# Reshaping a nanobody interface against a cupin domain protein

The target is an (S)-ureidoglycine aminohydrolase cupin domain-containing protein from Gammaproteobacteria, possibly just one domain of it.

Target sequence: MIKIEKPDPKKLEEIKQWEVWEKEPCTFDHDQQKTESFYIIEGKASLSTDTGINVDISAGNLVTVESGQIVHWHVHETIKKHFRFYD

Starting nanobody, numbered sequentially along the chain: QVQLVESGGGLVQAGGSLRLSCAASGYTSSIARMGWYRQAPGKERELVAGIYLDRPFTYYADSVKGRFTISRDNAKNTVYLQMNSLKPEDTAVYYCAAAEDDHGALGYWGQGTQVTVSS

All structures here are computer models, and every effect on binding is predicted from them, not measured.

## Along the target strand from Glu19 to Glu22

The first design is Arg33Met + His103Thr. In the binder's CDR1, Arg33 forms a salt bridge with target Glu19 and rests against Phe83. In CDR3, His103 lies against target Trp21, His30 and Lys81 and hydrogen-bonds to Glu36 and Lys81. With both changes present, predicted binding is greatly diminished. No reliable bound arrangement emerges. Methionine cannot form the salt bridge and threonine has less reach than histidine, but either could be responsible.

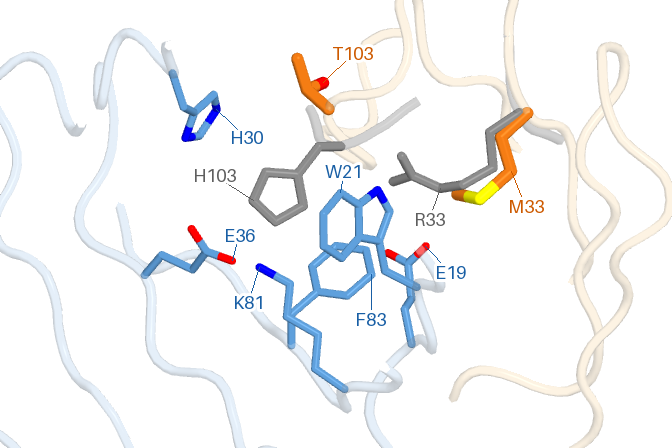
Arg33Met + His103Thr overlaid on the earlier pose near target Glu19, Trp21, His30 and Phe83, with old side chains gray, new ones orange and target residues blue. Only one of the repeated predictions is pictured each time, with dashes for its possible hydrogen bonds; the text follows the consensus of the predictions, so the two can differ.

Next, Arg55Gln alters a CDR2 residue that hydrogen-bonds to the backbone of target Glu22. Once it is made, the binder is expected to grip far more loosely than the starting design, still the best so far. The model cannot settle on a placement. Glutamine can donate hydrogen bonds too, so arginine's length or positive charge probably matters.

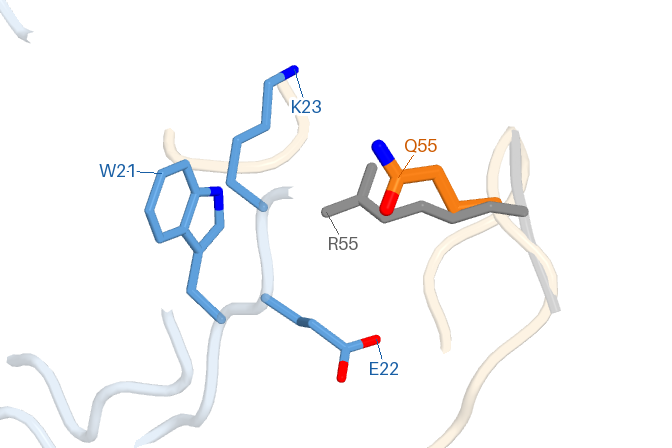
Arg55Gln overlaid on the earlier pose beside target Trp21, Glu22 and Lys23.

Binder Tyr59, also in CDR2, hydrogen-bonds to target Glu19 and leans on Glu19 and Val20. If you make Tyr59Arg, predicted binding goes down sharply, leaving no trustworthy complex. A positive charge near a glutamate looks attractive, but a flexible arginine may be a poor substitute for a flat ring that both covers the strand and positions a hydroxyl.

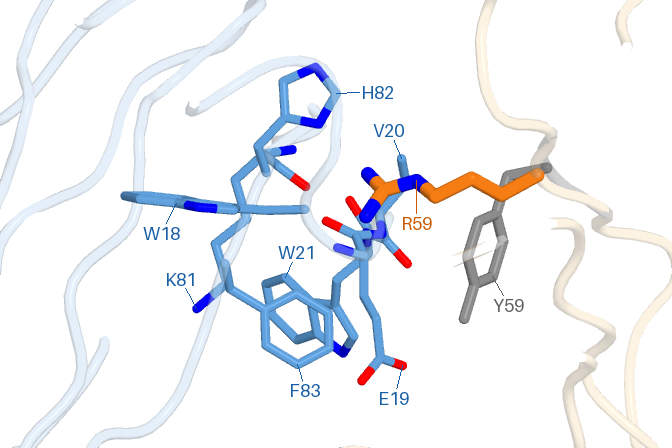
Tyr59Arg overlaid on the earlier pose near target Glu19, Val20 and Trp21.

Phe57Tyr + His103Arg adds a hydroxyl to the CDR2 ring lying across target Val20, Trp21 and Glu22, and replaces the histidine beside Trp21 and Lys81. The predicted verdict is much worse. The binder's position becomes uncertain. Arginine might be repelled by Lys81, or the hydroxyl might not fit, and this pairing cannot tell us which.

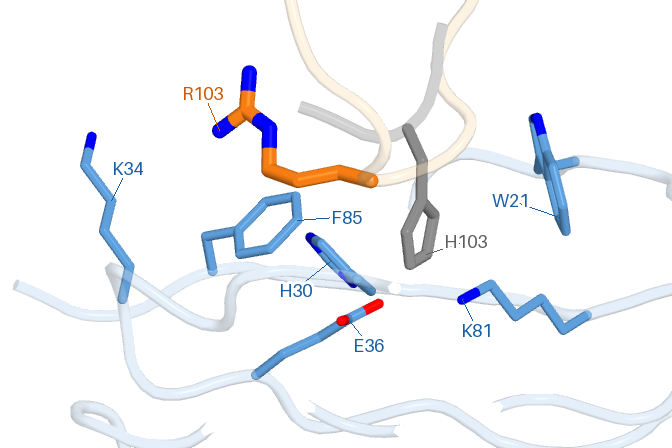
His103Arg with target Trp21, His30, Glu36 and Lys81.

Arg33Ile changes only the binder residue that pairs with target Glu19 and touches Phe83. Introducing it greatly decreases predicted affinity, and no convincing docked structure remains. Isoleucine could in principle sit against Phe83, but it offers nothing to a carboxylate, suggesting that the salt bridge is important.

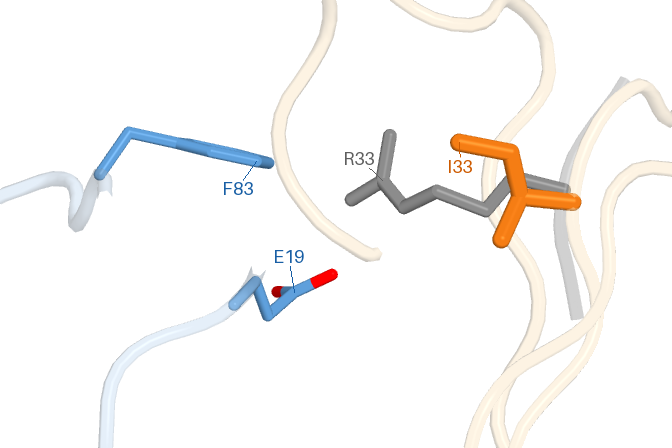
Arg33Ile overlaid on the earlier pose with target Glu19 and Phe83.

## CDR3 beside Trp21 and Lys34

His103Met replaces the binder histidine that touches target Trp21 and His30 and hydrogen-bonds to Glu36 and Lys81. In its presence, modelled binding appears enhanced, and this becomes the best design so far. Met103 gives up both hydrogen bonds and nestles among target Trp21, Phe28, His30 and Trp73, while binder Phe57 gains contact with Lys80. A flexible, nonpolar side chain seems to suit this aromatic cluster well enough to outweigh the lost polar contacts.

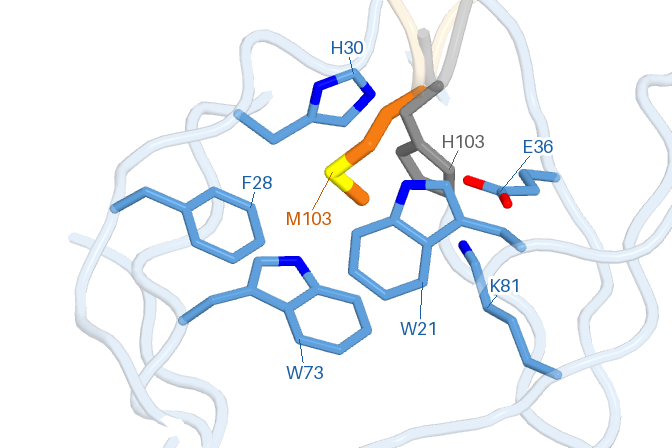
His103Met with target Trp21, Phe28, His30, Glu36, Trp73 and Lys81.

Building on Met103, Ala105Asp changes a small CDR3 residue resting against target Lys34 and Phe85. The resulting binder is predicted to grip far more tightly than the best design so far, and takes its place. Asp105 keeps both contacts and adds a salt bridge to Lys34. That pairing likely drives the gain, even though the new charge also lies near the target's negative Glu19.

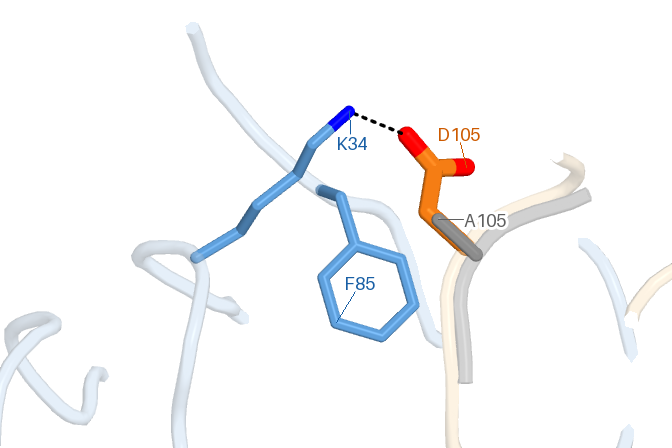
Ala105Asp with target Lys34 and Phe85.

Asp105Glu lengthens the binder's partner for target Lys34 by one carbon. Make this change and computed binding falls steeply, so aspartate stays. Glu105 still touches Lys34 and Phe85, still forms the salt bridge, and is no longer close to Glu19. The contacts do not explain the loss.

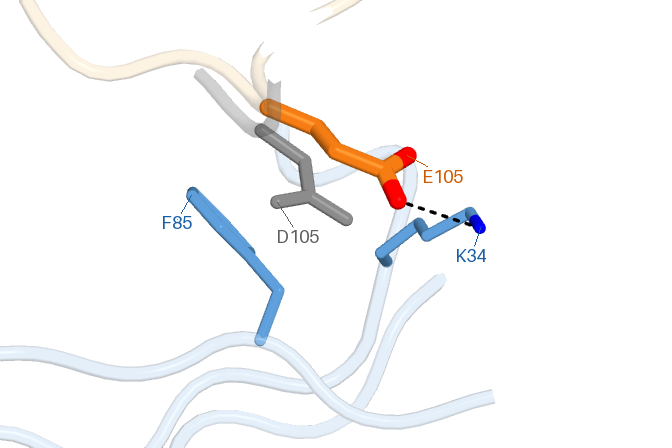
Asp105Glu with target Lys34 and Phe85.

## Where CDR1, CDR2 and CDR3 meet the target

Phe57Met removes the binder ring that now touches target Val20, Trp21, Glu22 and Lys80. In a word, the prediction is worse. Met57 retains the three strand contacts but loses Lys80. A broad, rigid ring probably covers this surface more fully than a slender chain does.

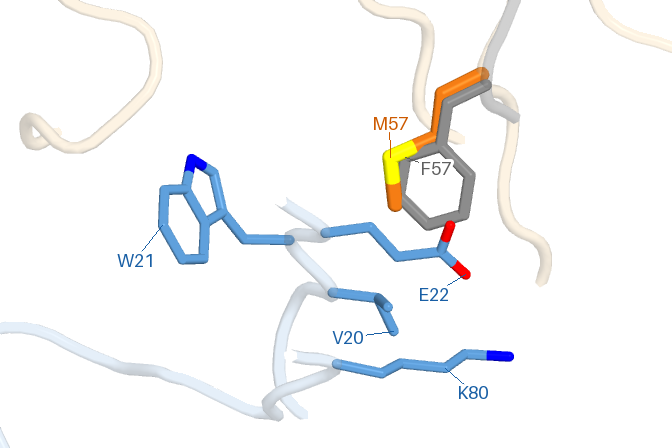
Phe57Met with target Val20, Trp21, Glu22 and Lys80.

Arg33Ile + Asp105Tyr replaces the binder's salt-bridge partners for both target Glu19 and Lys34. Introducing the pair lowers predicted affinity drastically, with no dependable binding mode. Neither new residue carries a charge. Since Arg33Ile was already damaging alone, little can be concluded about tyrosine at 105.

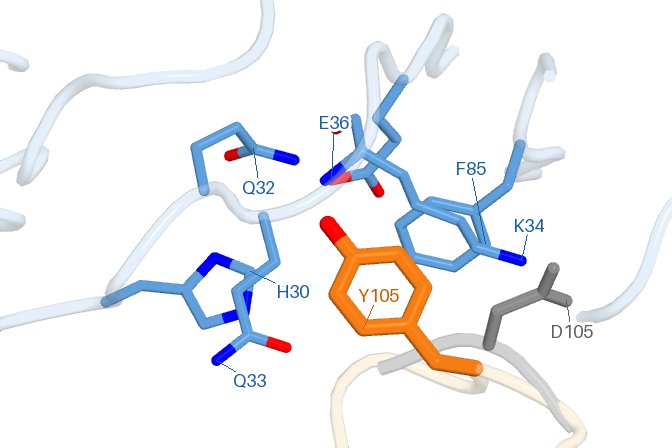
Asp105Tyr overlaid on the earlier pose near target Lys34, Glu36 and Phe85.

Binder Gly104, between Met103 and Asp105, only grazes target Phe85. With Gly104Leu, predicted binding appears much diminished, and the model finds no clear fit. There may be no room for leucine, or the loop may need a backbone shape that glycine adopts more easily than other residues.

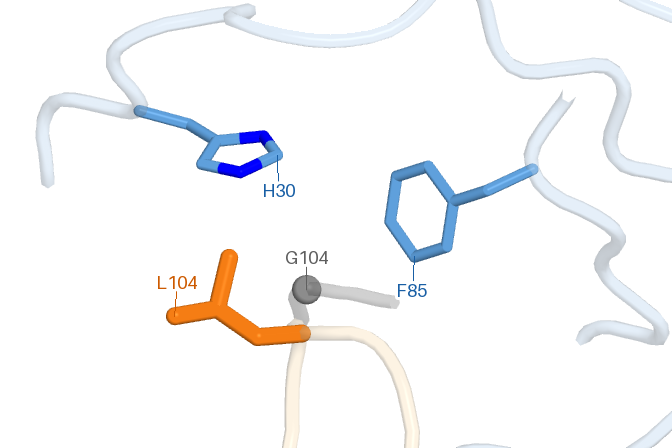
Gly104Leu with target His30 and Phe85.

Glu100Arg + Gly107Asp alters two CDR3 residues that have no consistent contact with the target. Once both changes are made, the binder is expected to hold on more tightly, making this the best design so far. Neither new residue makes steady contact either, but binder Asp105 is no longer close to target Glu19. A shift in the loop may ease that repulsion, though this is uncertain and neither change can be credited separately.

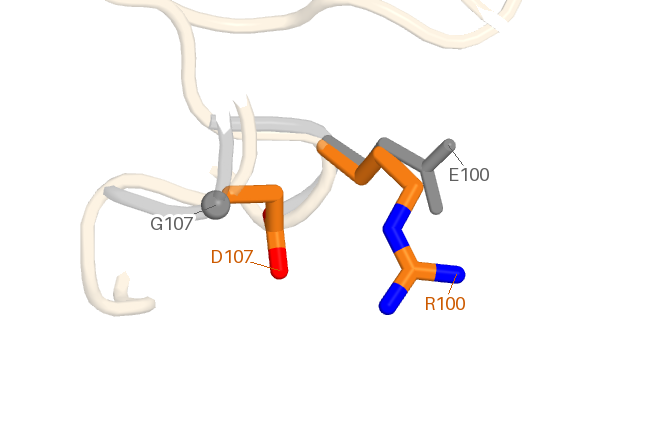
Glu100Arg + Gly107Asp, with no target residue close enough to be drawn.

## Around Val20 and Trp21

With Arg100 and Asp107 carried forward, Phe57Trp enlarges the binder ring spanning target Val20, Trp21, Glu22 and Lys80. If you make this change, predicted binding drops a long way. Trp57 touches only Glu22, apparently too bulky to lie where phenylalanine does. Together with the methionine result, this points to a need for a particular shape as well as nonpolar character.

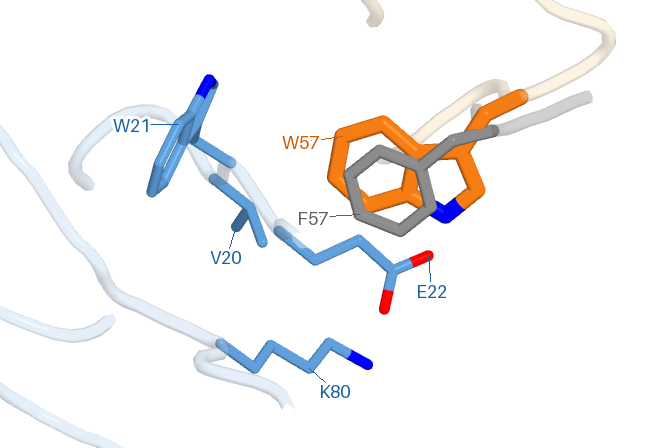
Phe57Trp with target Val20, Trp21, Glu22 and Lys80.

Arg55Tyr + Met103Phe involves two binder sites. Arg55 bonds to the target's Glu22 backbone, though it sits near the like-charged Lys23, and Met103 occupies the aromatic cluster around Trp21. The forecast for this pair is far worse. No credible complex forms in the model. Losing Arg55 could be enough, as it was with glutamine, so the effect of phenylalanine at 103 remains open.

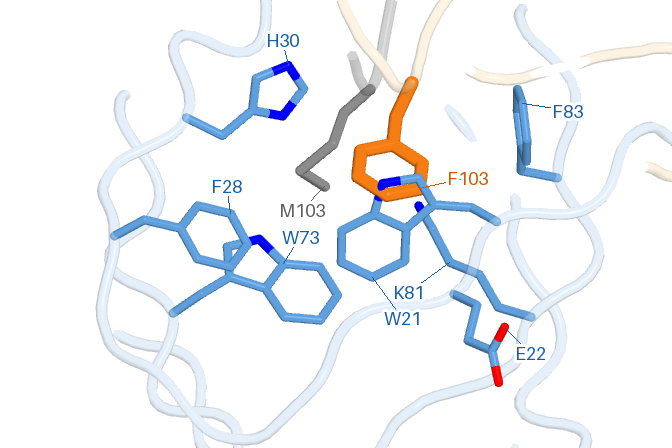
Met103Phe overlaid on the earlier pose among target Trp21, Phe28, His30 and Trp73.

Binder Tyr52, in CDR2, hydrogen-bonds to the backbone of target Val20 and presses against Trp21. Introducing Tyr52Trp strongly reduces predicted affinity. Trp52 still touches Trp21, but the backbone bond disappears, as does the bond from binder Tyr59 to target Glu19. The larger ring probably disturbs its neighbors while failing to replace the hydroxyl.

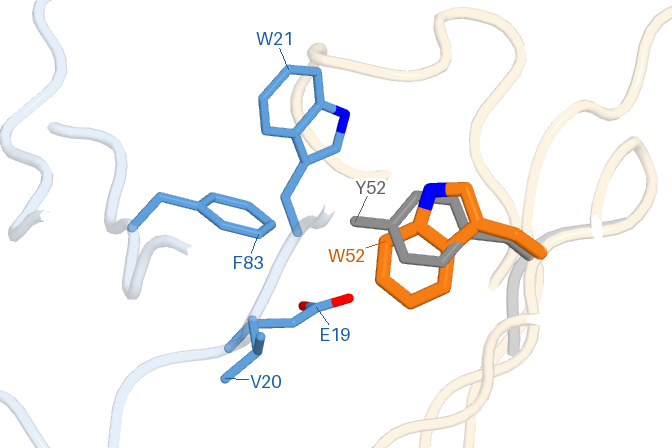
Tyr52Trp with target Glu19, Val20, Trp21 and Phe83.

Tyr52Phe keeps the ring that meets target Trp21 and removes only the hydroxyl directed at Val20. Here, computed binding appears greatly weakened. Phe52 preserves the Trp21 contact without the hydrogen bond. Both replacements at 52 lose that bond, and this minimal one is the clearer evidence that it matters.

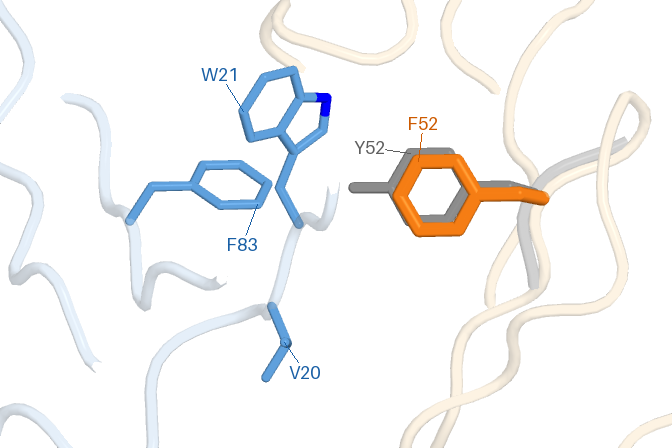
Tyr52Phe with target Val20, Trp21 and Phe83.

Tyr59Met + Asp101Met replaces two hydrogen-bonding binder residues: Tyr59, paired with target Glu19, and CDR3's Asp101, paired with His30. With these changes, the binder is predicted to grip far more loosely than the best design so far. Its placement is no longer well defined. Methionine is a poor hydrogen-bond partner at either site, but the two effects cannot be separated.

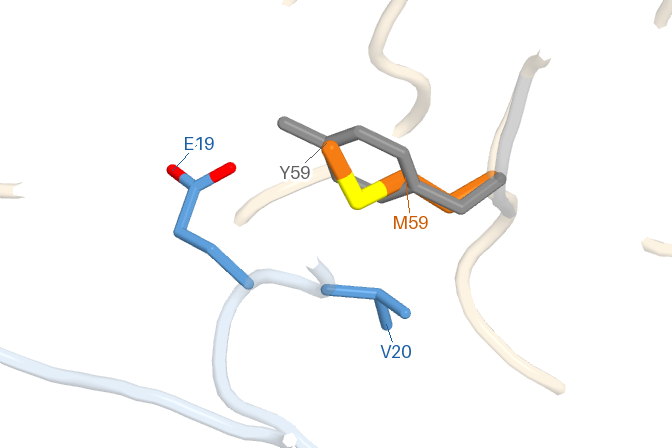
Tyr59Met overlaid on the earlier pose with target Glu19 and Val20.

Tyr59Glu puts an acid in place of the binder ring that covers target Glu19 and Val20 and bonds to Glu19. Make it, and predicted binding goes down heavily, with no reliable structure for the complex. Repulsion from Glu19 may contribute, but positively charged arginine also fared badly, so the shared problem is more likely the loss of tyrosine's ring and hydroxyl.

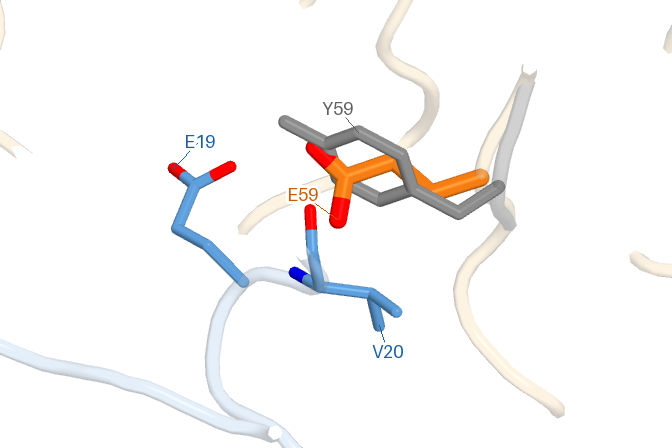
Tyr59Glu overlaid on the earlier pose with target Glu19 and Val20.

## The whole interface

The best design overall carries Glu100Arg + His103Met + Ala105Asp + Gly107Asp, all in CDR3. It is predicted to bind far better than the starting nanobody, and its interface is modelled with confidence.

Its sequence: QVQLVESGGGLVQAGGSLRLSCAASGYTSSIARMGWYRQAPGKERELVAGIYLDRPFTYYADSVKGRFTISRDNAKNTVYLQMNSLKPEDTAVYYCAAARDDMGDLDYWGQGTQVTVSS

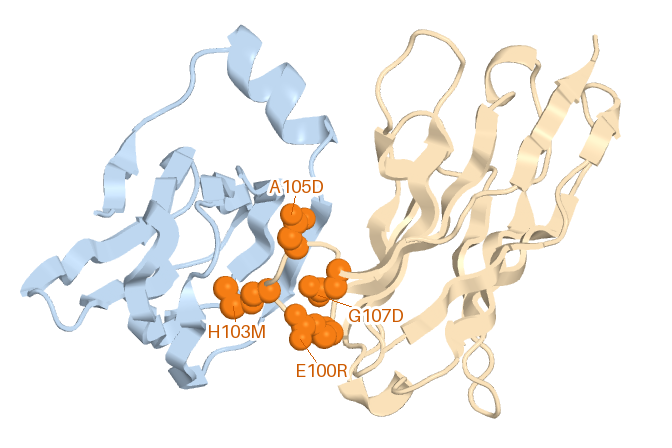
The whole final complex, with the target pale blue, the binder pale orange and side chains that differ from the start as orange spheres.

Along the target strand from Glu19 to Glu22, the predictions favor keeping the binder's original residues. Target Glu19 takes a positive charge from Arg33 and hydrogen bonds from Tyr59 and framework Tyr37, with framework Leu47 alongside. The backbone of Val20 calls for the hydroxyl of Tyr52, and that of Glu22 for the long, charged Arg55. At binder position 57, a phenylalanine-sized ring best covers the strand and reaches Lys80.

In CDR3, the predictions favor a flexible, nonpolar methionine at 103 for target Trp21, Phe28, His30 and Trp73, glycine at 104, and a short acidic aspartate at 105 for Lys34. Binder Asp101 and Asp102 add hydrogen bonds to target His30 and Trp21, though neither was changed alone. Arg100 and Asp107 are favored as a pair, without steady contacts of their own.

The models argue against removing the binder's polar contacts to the strand, enlarging the rings at 52 or 57, and adding bulk at 104. Even conservative changes deserve caution, since losing one hydroxyl at 52 or adding one carbon at 105 brings a large predicted loss.